User: The target is a Dabb family protein from Flavobacteriaceae.

Target sequence: MEKTNNIEEKFIHLVYFWLKHPENTNDRKAFEQAMQKFLNTTKFAHNKHFGKPAATKRPVVDDSYTYCLKVTFKDIDEHNNYQIEPAHKLFIEEAKPLWERVLIYDSEM

Starting binder: NNNLSDDESSPESELLMEYQLEGSKALYKQKIKKDPNFDLDKVYKKMSKTYKDDYTKKQLKRFQKLLKEIKKAAQ

Structure prediction before any mutation:
């Protein structure tokens, strides 16, 4: 098995959010501001992606979510450090009232 | 922010320190339960370096005290 040079991508954390009111522009702005603040302050998350469903239309494409977050870690220990970060807790407190559903996929090499 | 004195903290930084203490207590109690030799002094050194610009010296001392209490309770 070939070794990779990017050890920080051995653990991928994917999060899909469904907002309670995805057409409410104030709620979207509040969520995006909370997320941007979190991504600017987290000490442990790497290779960050924050986005919306792309404009792809195929039967197998699930575009029902409002936002997608991807962050990566070196290993599960760094993921655990991320989970207890005060910035992460603050993000949850600010954003949780805005969402109705979250789906998480954690994947490791 | 750089306007804070070494001994003064903002309301937001106090909230963040409370979150830090809460999450750290849960995580490191479990780690030392699984491994009684788990090095909590190394945790403090890493945390102090990682958050050196986010917390005051007094706040970091509160974190150190928590870790000492966790170590004592596990003995």
């Amino acid at each position: 098995m070939e070794k990779t040079n990017n050890i920080e991508e051995k653990f991928i954390h994917l999060v899909y959010f469904w907002l309670k009111h995805p057409e409410n522009t104030n709620d979207r702005k509040a969520f995006e501001q909370a997320m941007q603040k979190f991504l600017n302050t987290t000490k442990f998350a790497h290779n960050k992606h924050f986005g919306k469903p792309a404009a792809t239309k195929r039967p197998v494409v699930d575009d029902s979510y409002t936002y997608c977050l991807k962050v990566t870690f070196k290993d599960i220990d760094e993921h655990n450090n991320y989970q207890i970060e005060p910035a992460h807790k603050l993000f949850i407190e600010e954003a949780k009232p805005l969402w109705e559903r979250v789906l998480i996929y954690d994947s490791e090499m | 922010n750089n306007n804070l004195s070494d001994d003064e903290s903002s309301p937001e930084s106090e909230l963040l320190m409370e979150y830090q203490l809460e999450g750290s207590k849960a995580l490191y109690k479990q780690k030392i339960k699984k491994d009684p030799n788990f090095d909590l002094d190394k945790v403090y050194k890493k945390m102090s370096k990682t958050y050196k610009d986010d917390y005051t010296k007094k706040q970091l001392k509160r974190f150190q005290k928590l870790l000492k209490e966790i170590k004592k309770a596990a003995q």

All structures and changes in binding discussed here come from prediction, not measurement.

What happens if the binder's first helix gets E to D at position 22 and L to A at position 27?

Expert: Predicted affinity falls sharply, with no reliable placement on the target. L27 originally rests against target I84, while E22 only grazes target K89. Losing leucine's hydrophobic bulk is a plausible cause, though neither mutation is tested alone.

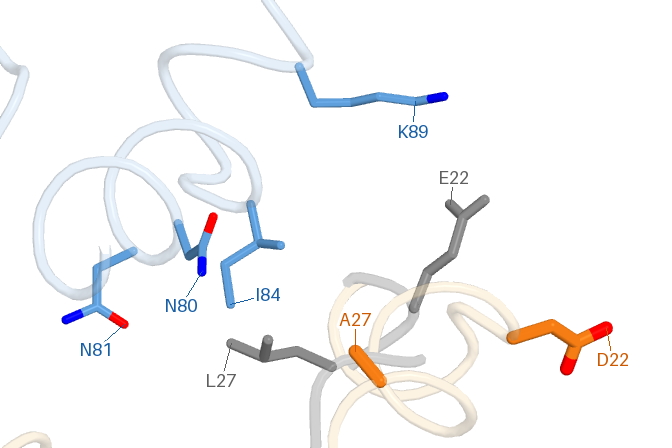
L to A at 27 and E to D at 22, overlaid on the earlier pose near target I84 and K89, with old side chains gray, new ones orange and target residues blue. These views use one predicted model apiece and draw its polar contacts as dashes; the discussion ignores those that don't recur across predictions.

User: And Q to L at position 20 of the starting binder?

Expert: This is predicted to boost binding. Both side chains lie against target P86, but leucine probably suits that nonpolar ring better than a polar amide does. This becomes the best design so far, the base for further mutations and comparisons.

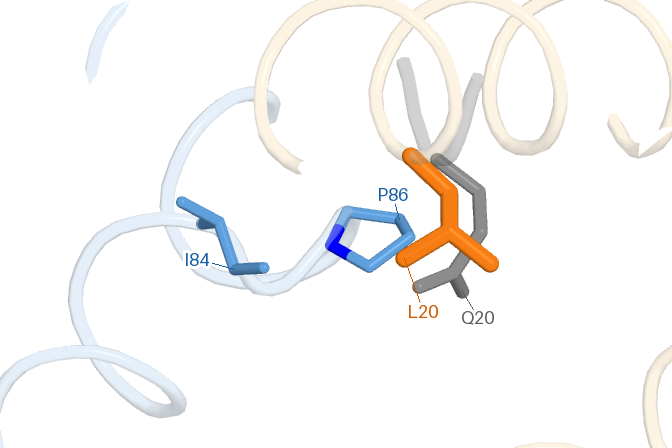
Q to L at 20, beside target I84 and P86.

User: What about S to A at 24, K to D at 46 and M to F at 47?

Expert: Predicted affinity holds about level, so they aren't kept. In the second helix, F47 extends methionine's contact with target F44 to N81 and I84. However, binder positions 46 and 31 lose their salt bridges to target E78 and D77, perhaps offsetting the added packing.

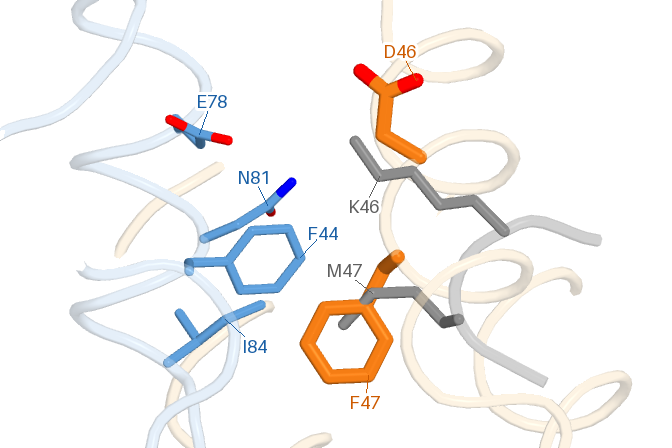
M to F at 47 and K to D at 46, with target F44, E78, N81 and I84.

User: How does Y to M at 51 fare?

Expert: It is predicted to diminish binding greatly, and the docking becomes uncertain. Y51 lies against target K43, and a flexible methionine apparently cannot replace its broad ring and hydroxyl.

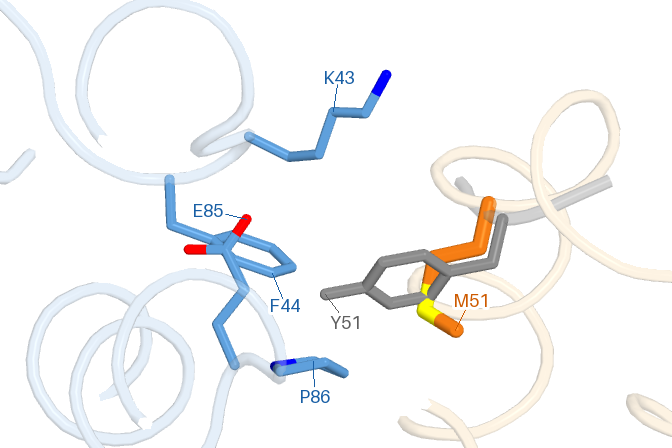
Y to M at 51, near target K43, F44, E85 and P86.

User: Suppose we combine S to A at 24, K to D at 46 and T to A at 50?

Expert: There is little change in predicted affinity, and the best design so far stands. A50 touches target F44 as well as K43, and binder Y28 meets target N80 and I84. Against that, the salt bridges to target E78 and D77 disappear.

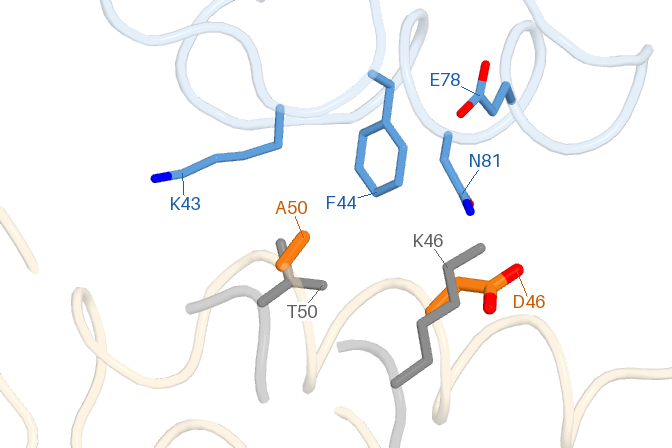
T to A at 50 and K to D at 46, with target K43, F44, E78 and N81.

User: And A to K at 26 with M to F at 47?

Expert: Predicted affinity falls, so the pair is dropped. Position 26 has no lasting target contact either way. F47 gains target I84, but binder L16 leaves target L90 and binder K31 loses target D77, which may outweigh that gain.

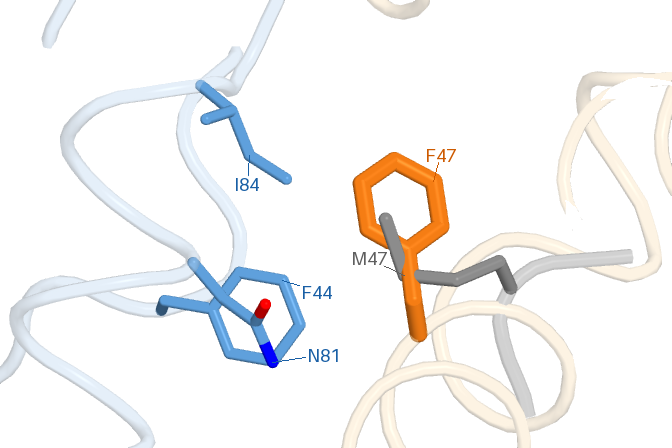
M to F at 47, beside target F44, N81 and I84.

User: What of L to I at 21, S to A at 24 and T to A at 50?

Expert: Together they are predicted to diminish binding. Position 21 stays off the interface, 24 still skims target I84, and A50 adds target F44. Polar contacts reshuffle: binder Y28 loses its hydrogen bond to target N81, and binder K42 replaces K31 at target D77. No single culprit stands out.

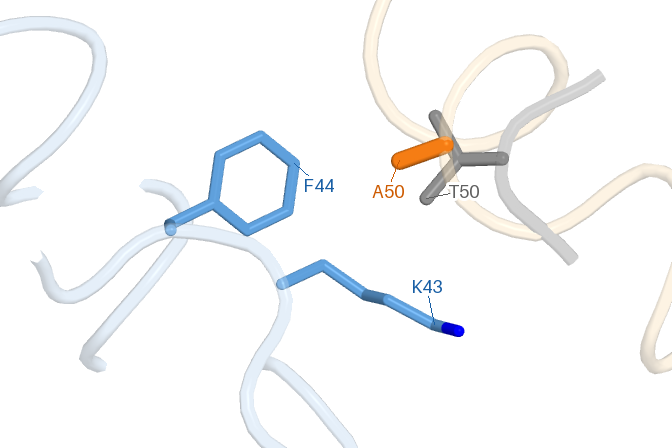
T to A at 50, next to target K43 and F44.

User: Next, N to L at 2, K to D at 49 and D to M at 54?

Expert: Predicted affinity drops steeply, leaving no trustworthy bound structure. Of these positions, only 54 has a steady target contact, a salt bridge with K43. Methionine cannot form it, making that mutation the likeliest cause.

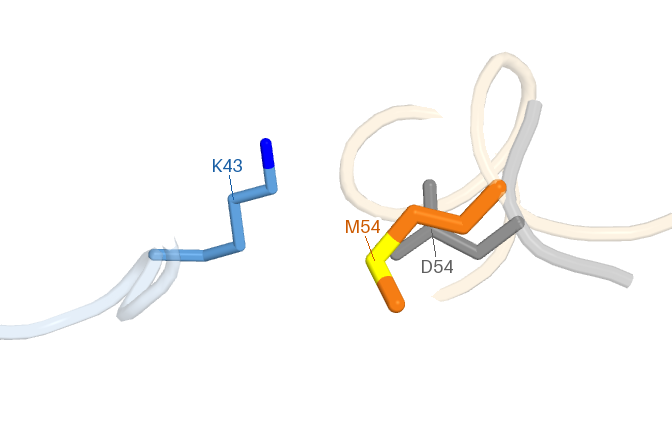
D to M at 54, beside target K43.

User: What do E to D at 12, E to R at 22 and K to E at 31 do?

Expert: They are predicted to diminish binding severely, and the binder's position is unresolved. E12 only brushes target L90. The charge reversals could put R22 near target K89 and E31 near target D77, formerly K31's partner, so repulsion may contribute.

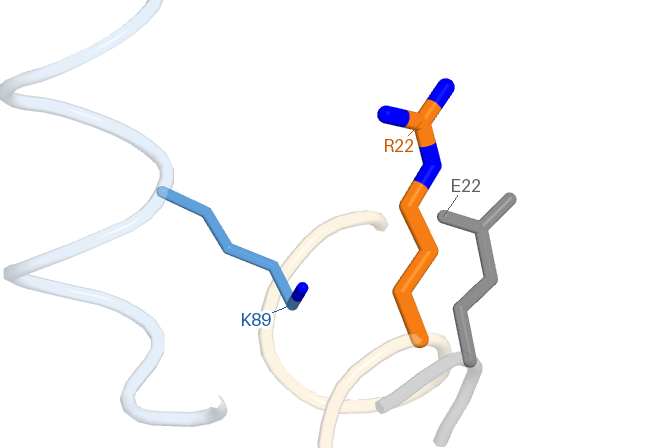
E to R at 22, near target K89.

User: How about L to I at 15, L to F at 20 and I to F at 32?

Expert: Predicted affinity goes down. F20 touches target P86 just as leucine does, and the other positions make no steady target contact, so the contacts don't explain the decline.

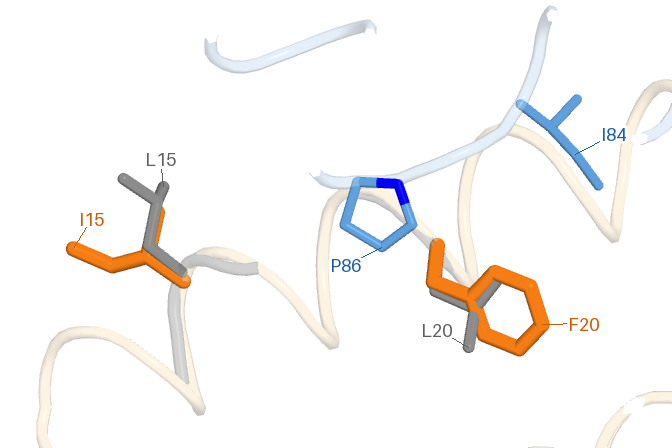
L to F at 20 and L to I at 15, with target I84 and P86.

User: And M to F at 47, Y to F at 55 and L to F at 60?

Expert: Predicted affinity rises, and all three are carried forward. Position 47 shifts from target F44 to N81 and I84, while binder Y51 gains a hydrogen bond to target E85. Loop residue F55 still only grazes target P86, and F60, in the third helix, stays off the interface. The credit can't be assigned to one mutation.

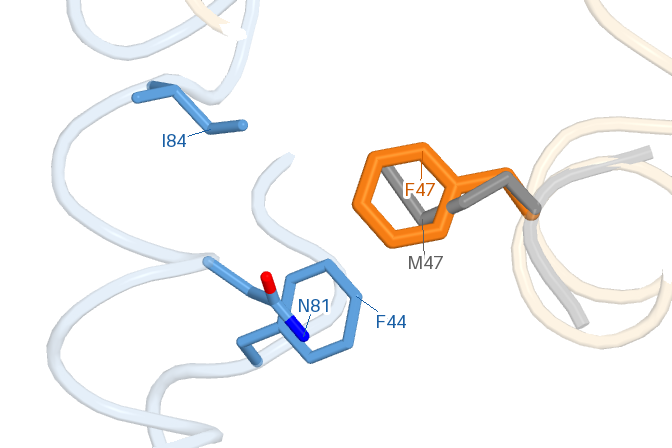
M to F at 47, among target F44, N81 and I84.

User: On that background, what about S to A at 24, A to K at 26 and K to D at 46?

Expert: The combination is predicted to boost binding and becomes the best design so far. Direct contacts are sparse: D46 only skims target F44, where lysine rested, and N81. The gain may be indirect, as binder Y19 now hydrogen-bonds to target E93, and binder Y28 meets target N80 and hydrogen-bonds to the backbone of N81.

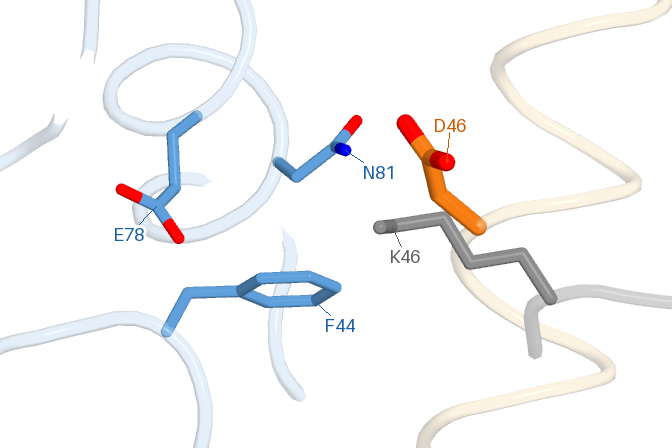
K to D at 46, with target F44, E78 and N81.

User: What does F to K at 38 do?

Expert: Predicted affinity falls a long way, with no dependable binding arrangement. This loop residue hardly reaches target D77, so its contacts explain little. The ring may instead support the binder's own fold.

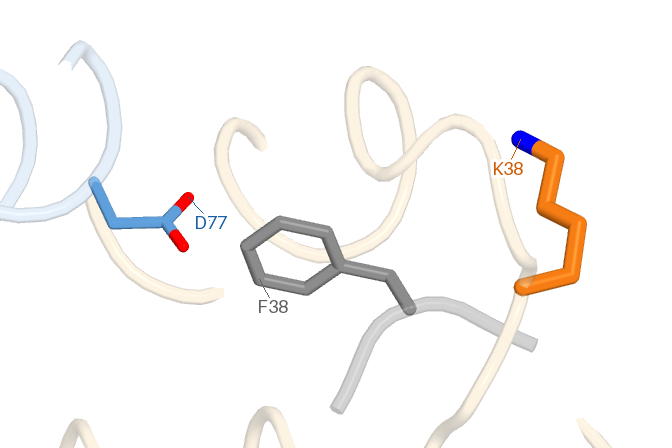
F to K at 38, overlaid on the earlier pose near target D77.

User: And L to F at 20, D to H at 46 and T to L at 50?

Expert: These are predicted to diminish binding substantially. H46 leans on target F44, and L50 keeps threonine's partners, K43 and F44. But position 20 slips from target I84 to P86, and binder Y19 loses target P86 and E93, suggesting that the first helix sits less well.

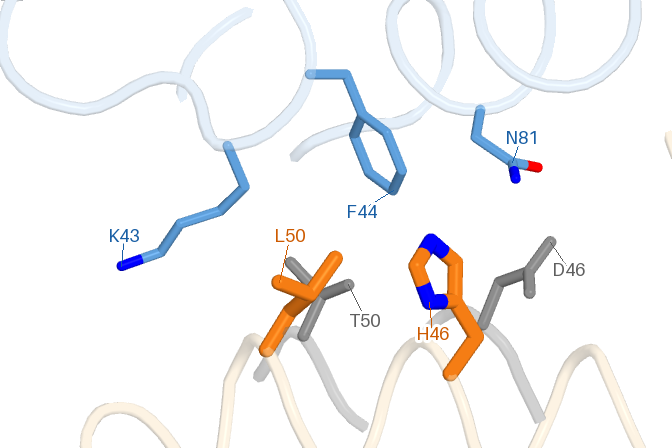
T to L at 50 and D to H at 46, with target K43, F44 and N81.

User: What about F to I at 47 alone?

Expert: Predicted affinity plunges. Isoleucine retains target F44 and I84 but misses N81, and binder Y28 loses its contacts with target N80 and N81. Being hydrophobic seems insufficient here; the ring's reach and shape probably matter.

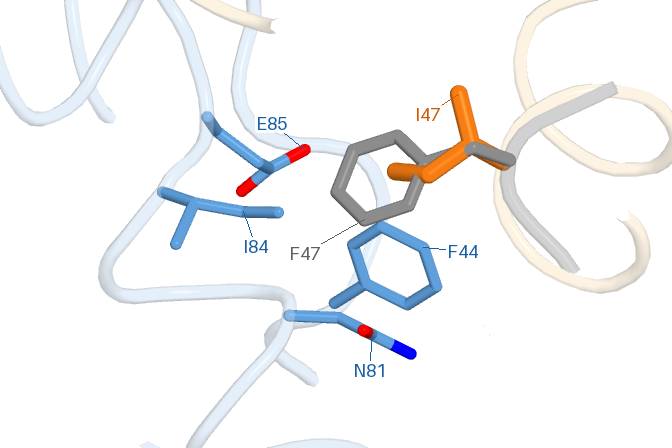
F to I at 47, among target F44, N81, I84 and E85.

User: Consider G to P at 23 with L to F at 27.

Expert: A large fall in affinity is predicted, and the complex is no longer reliably modelled. Proline could kink the first helix where glycine skims target I84, or phenylalanine could crowd leucine's place against target N80 and I84.

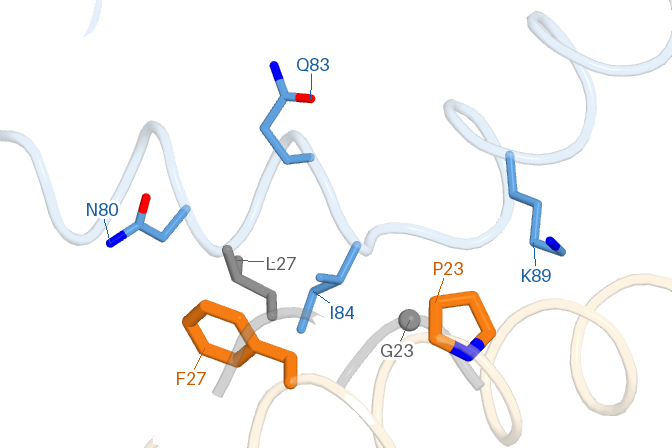
L to F at 27 and G to P at 23, overlaid on the earlier pose near target N80, Q83, I84 and K89.

User: And A to S at 24, L to M at 27 and K to L at 31?

Expert: Predicted affinity declines. M27 adds target Q83 to leucine's partners, while positions 24 and 31 remain marginal. Binder Y28 loses its hydrogen bond to the backbone of target N81, which may cost more than the new packing provides.

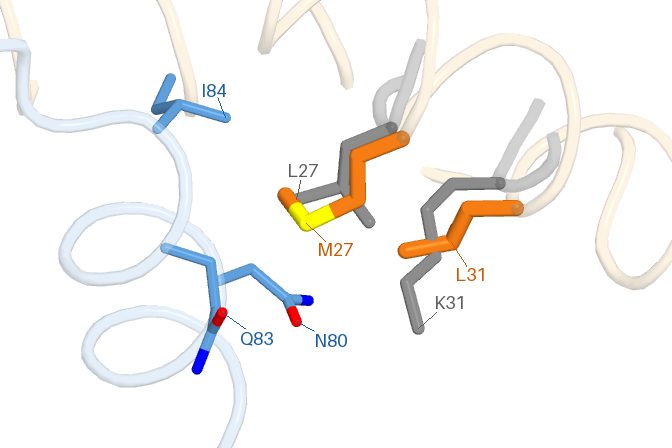
L to M at 27 and K to L at 31, with target N80, Q83 and I84.

User: What comes of L to I at 21 with T to K at 50?

Expert: This pair is predicted to boost binding and is kept. K50 preserves threonine's packing against target K43 and F44, and its longer side chain adds a hydrogen bond to the K43 backbone. I21 stays off the interface, so lysine is the likelier contributor.

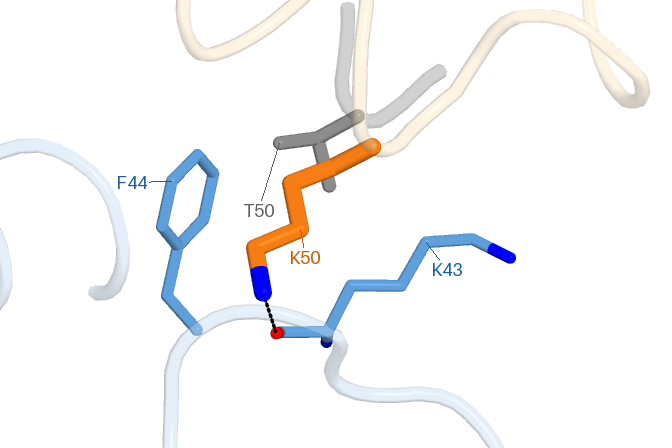
T to K at 50, beside target K43 and F44.

User: And Y to F at 19 with L to M at 20?

Expert: Predicted affinity falls markedly, so both are discarded. F19 still touches target P86 and K89 but lacks the hydroxyl that bonds to E93. M20 shifts from target I84 to P86, and binder Y28 loses target N80 and N81. Either mutation could be responsible.

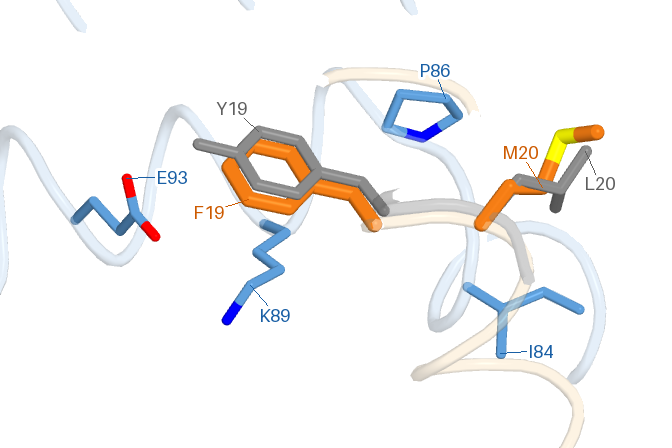
Y to F at 19 and L to M at 20, with target I84, P86, K89 and E93.

User: Which design is best overall, and what does this target want?

Expert: The design that adds I21 and K50 is best, with a confidently modelled interface and predicted affinity far above the start. It also carries L20, A24, K26, D46, F47, F55 and F60.

Final binder: NNNLSDDESSPESELLMEYLIEGAKKLYKQKIKKDPNFDLDKVYKDFSKKYKDDFTKKQFKRFQKLLKEIKKAAQ

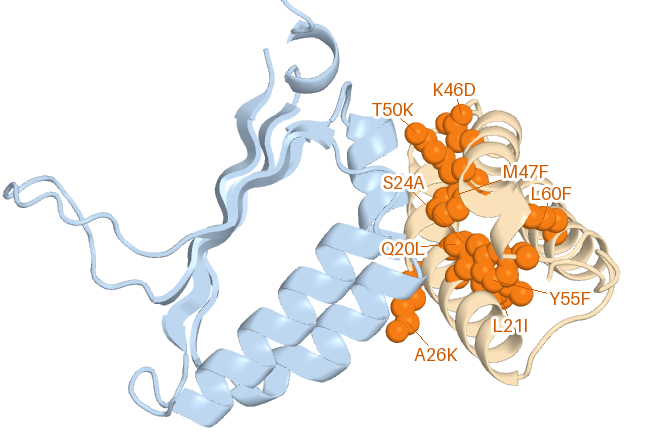
The whole final complex, with the target pale blue, the binder pale orange and side chains that differ from the start as orange spheres.

The predictions favor leucines at binder positions 16, 20 and 27, covering target P86 and I84, and phenylalanine at 47, spanning target F44, N81 and I84. They favor tyrosines that both pack and hydrogen-bond: Y19 to target E93, Y28 to N81 and Y51 to E85. Target K43 is best served by binder K50 at its backbone and D54 at its charge, whereas the starting salt bridges to target D77 and E78 appear dispensable.

The clearest things to avoid are replacing the rings of binder F38, F47 or Y51. Evidence from combined mutations also argues against resizing L20 or L27, removing Y19's hydroxyl or D54's charge, and placing proline in the first helix.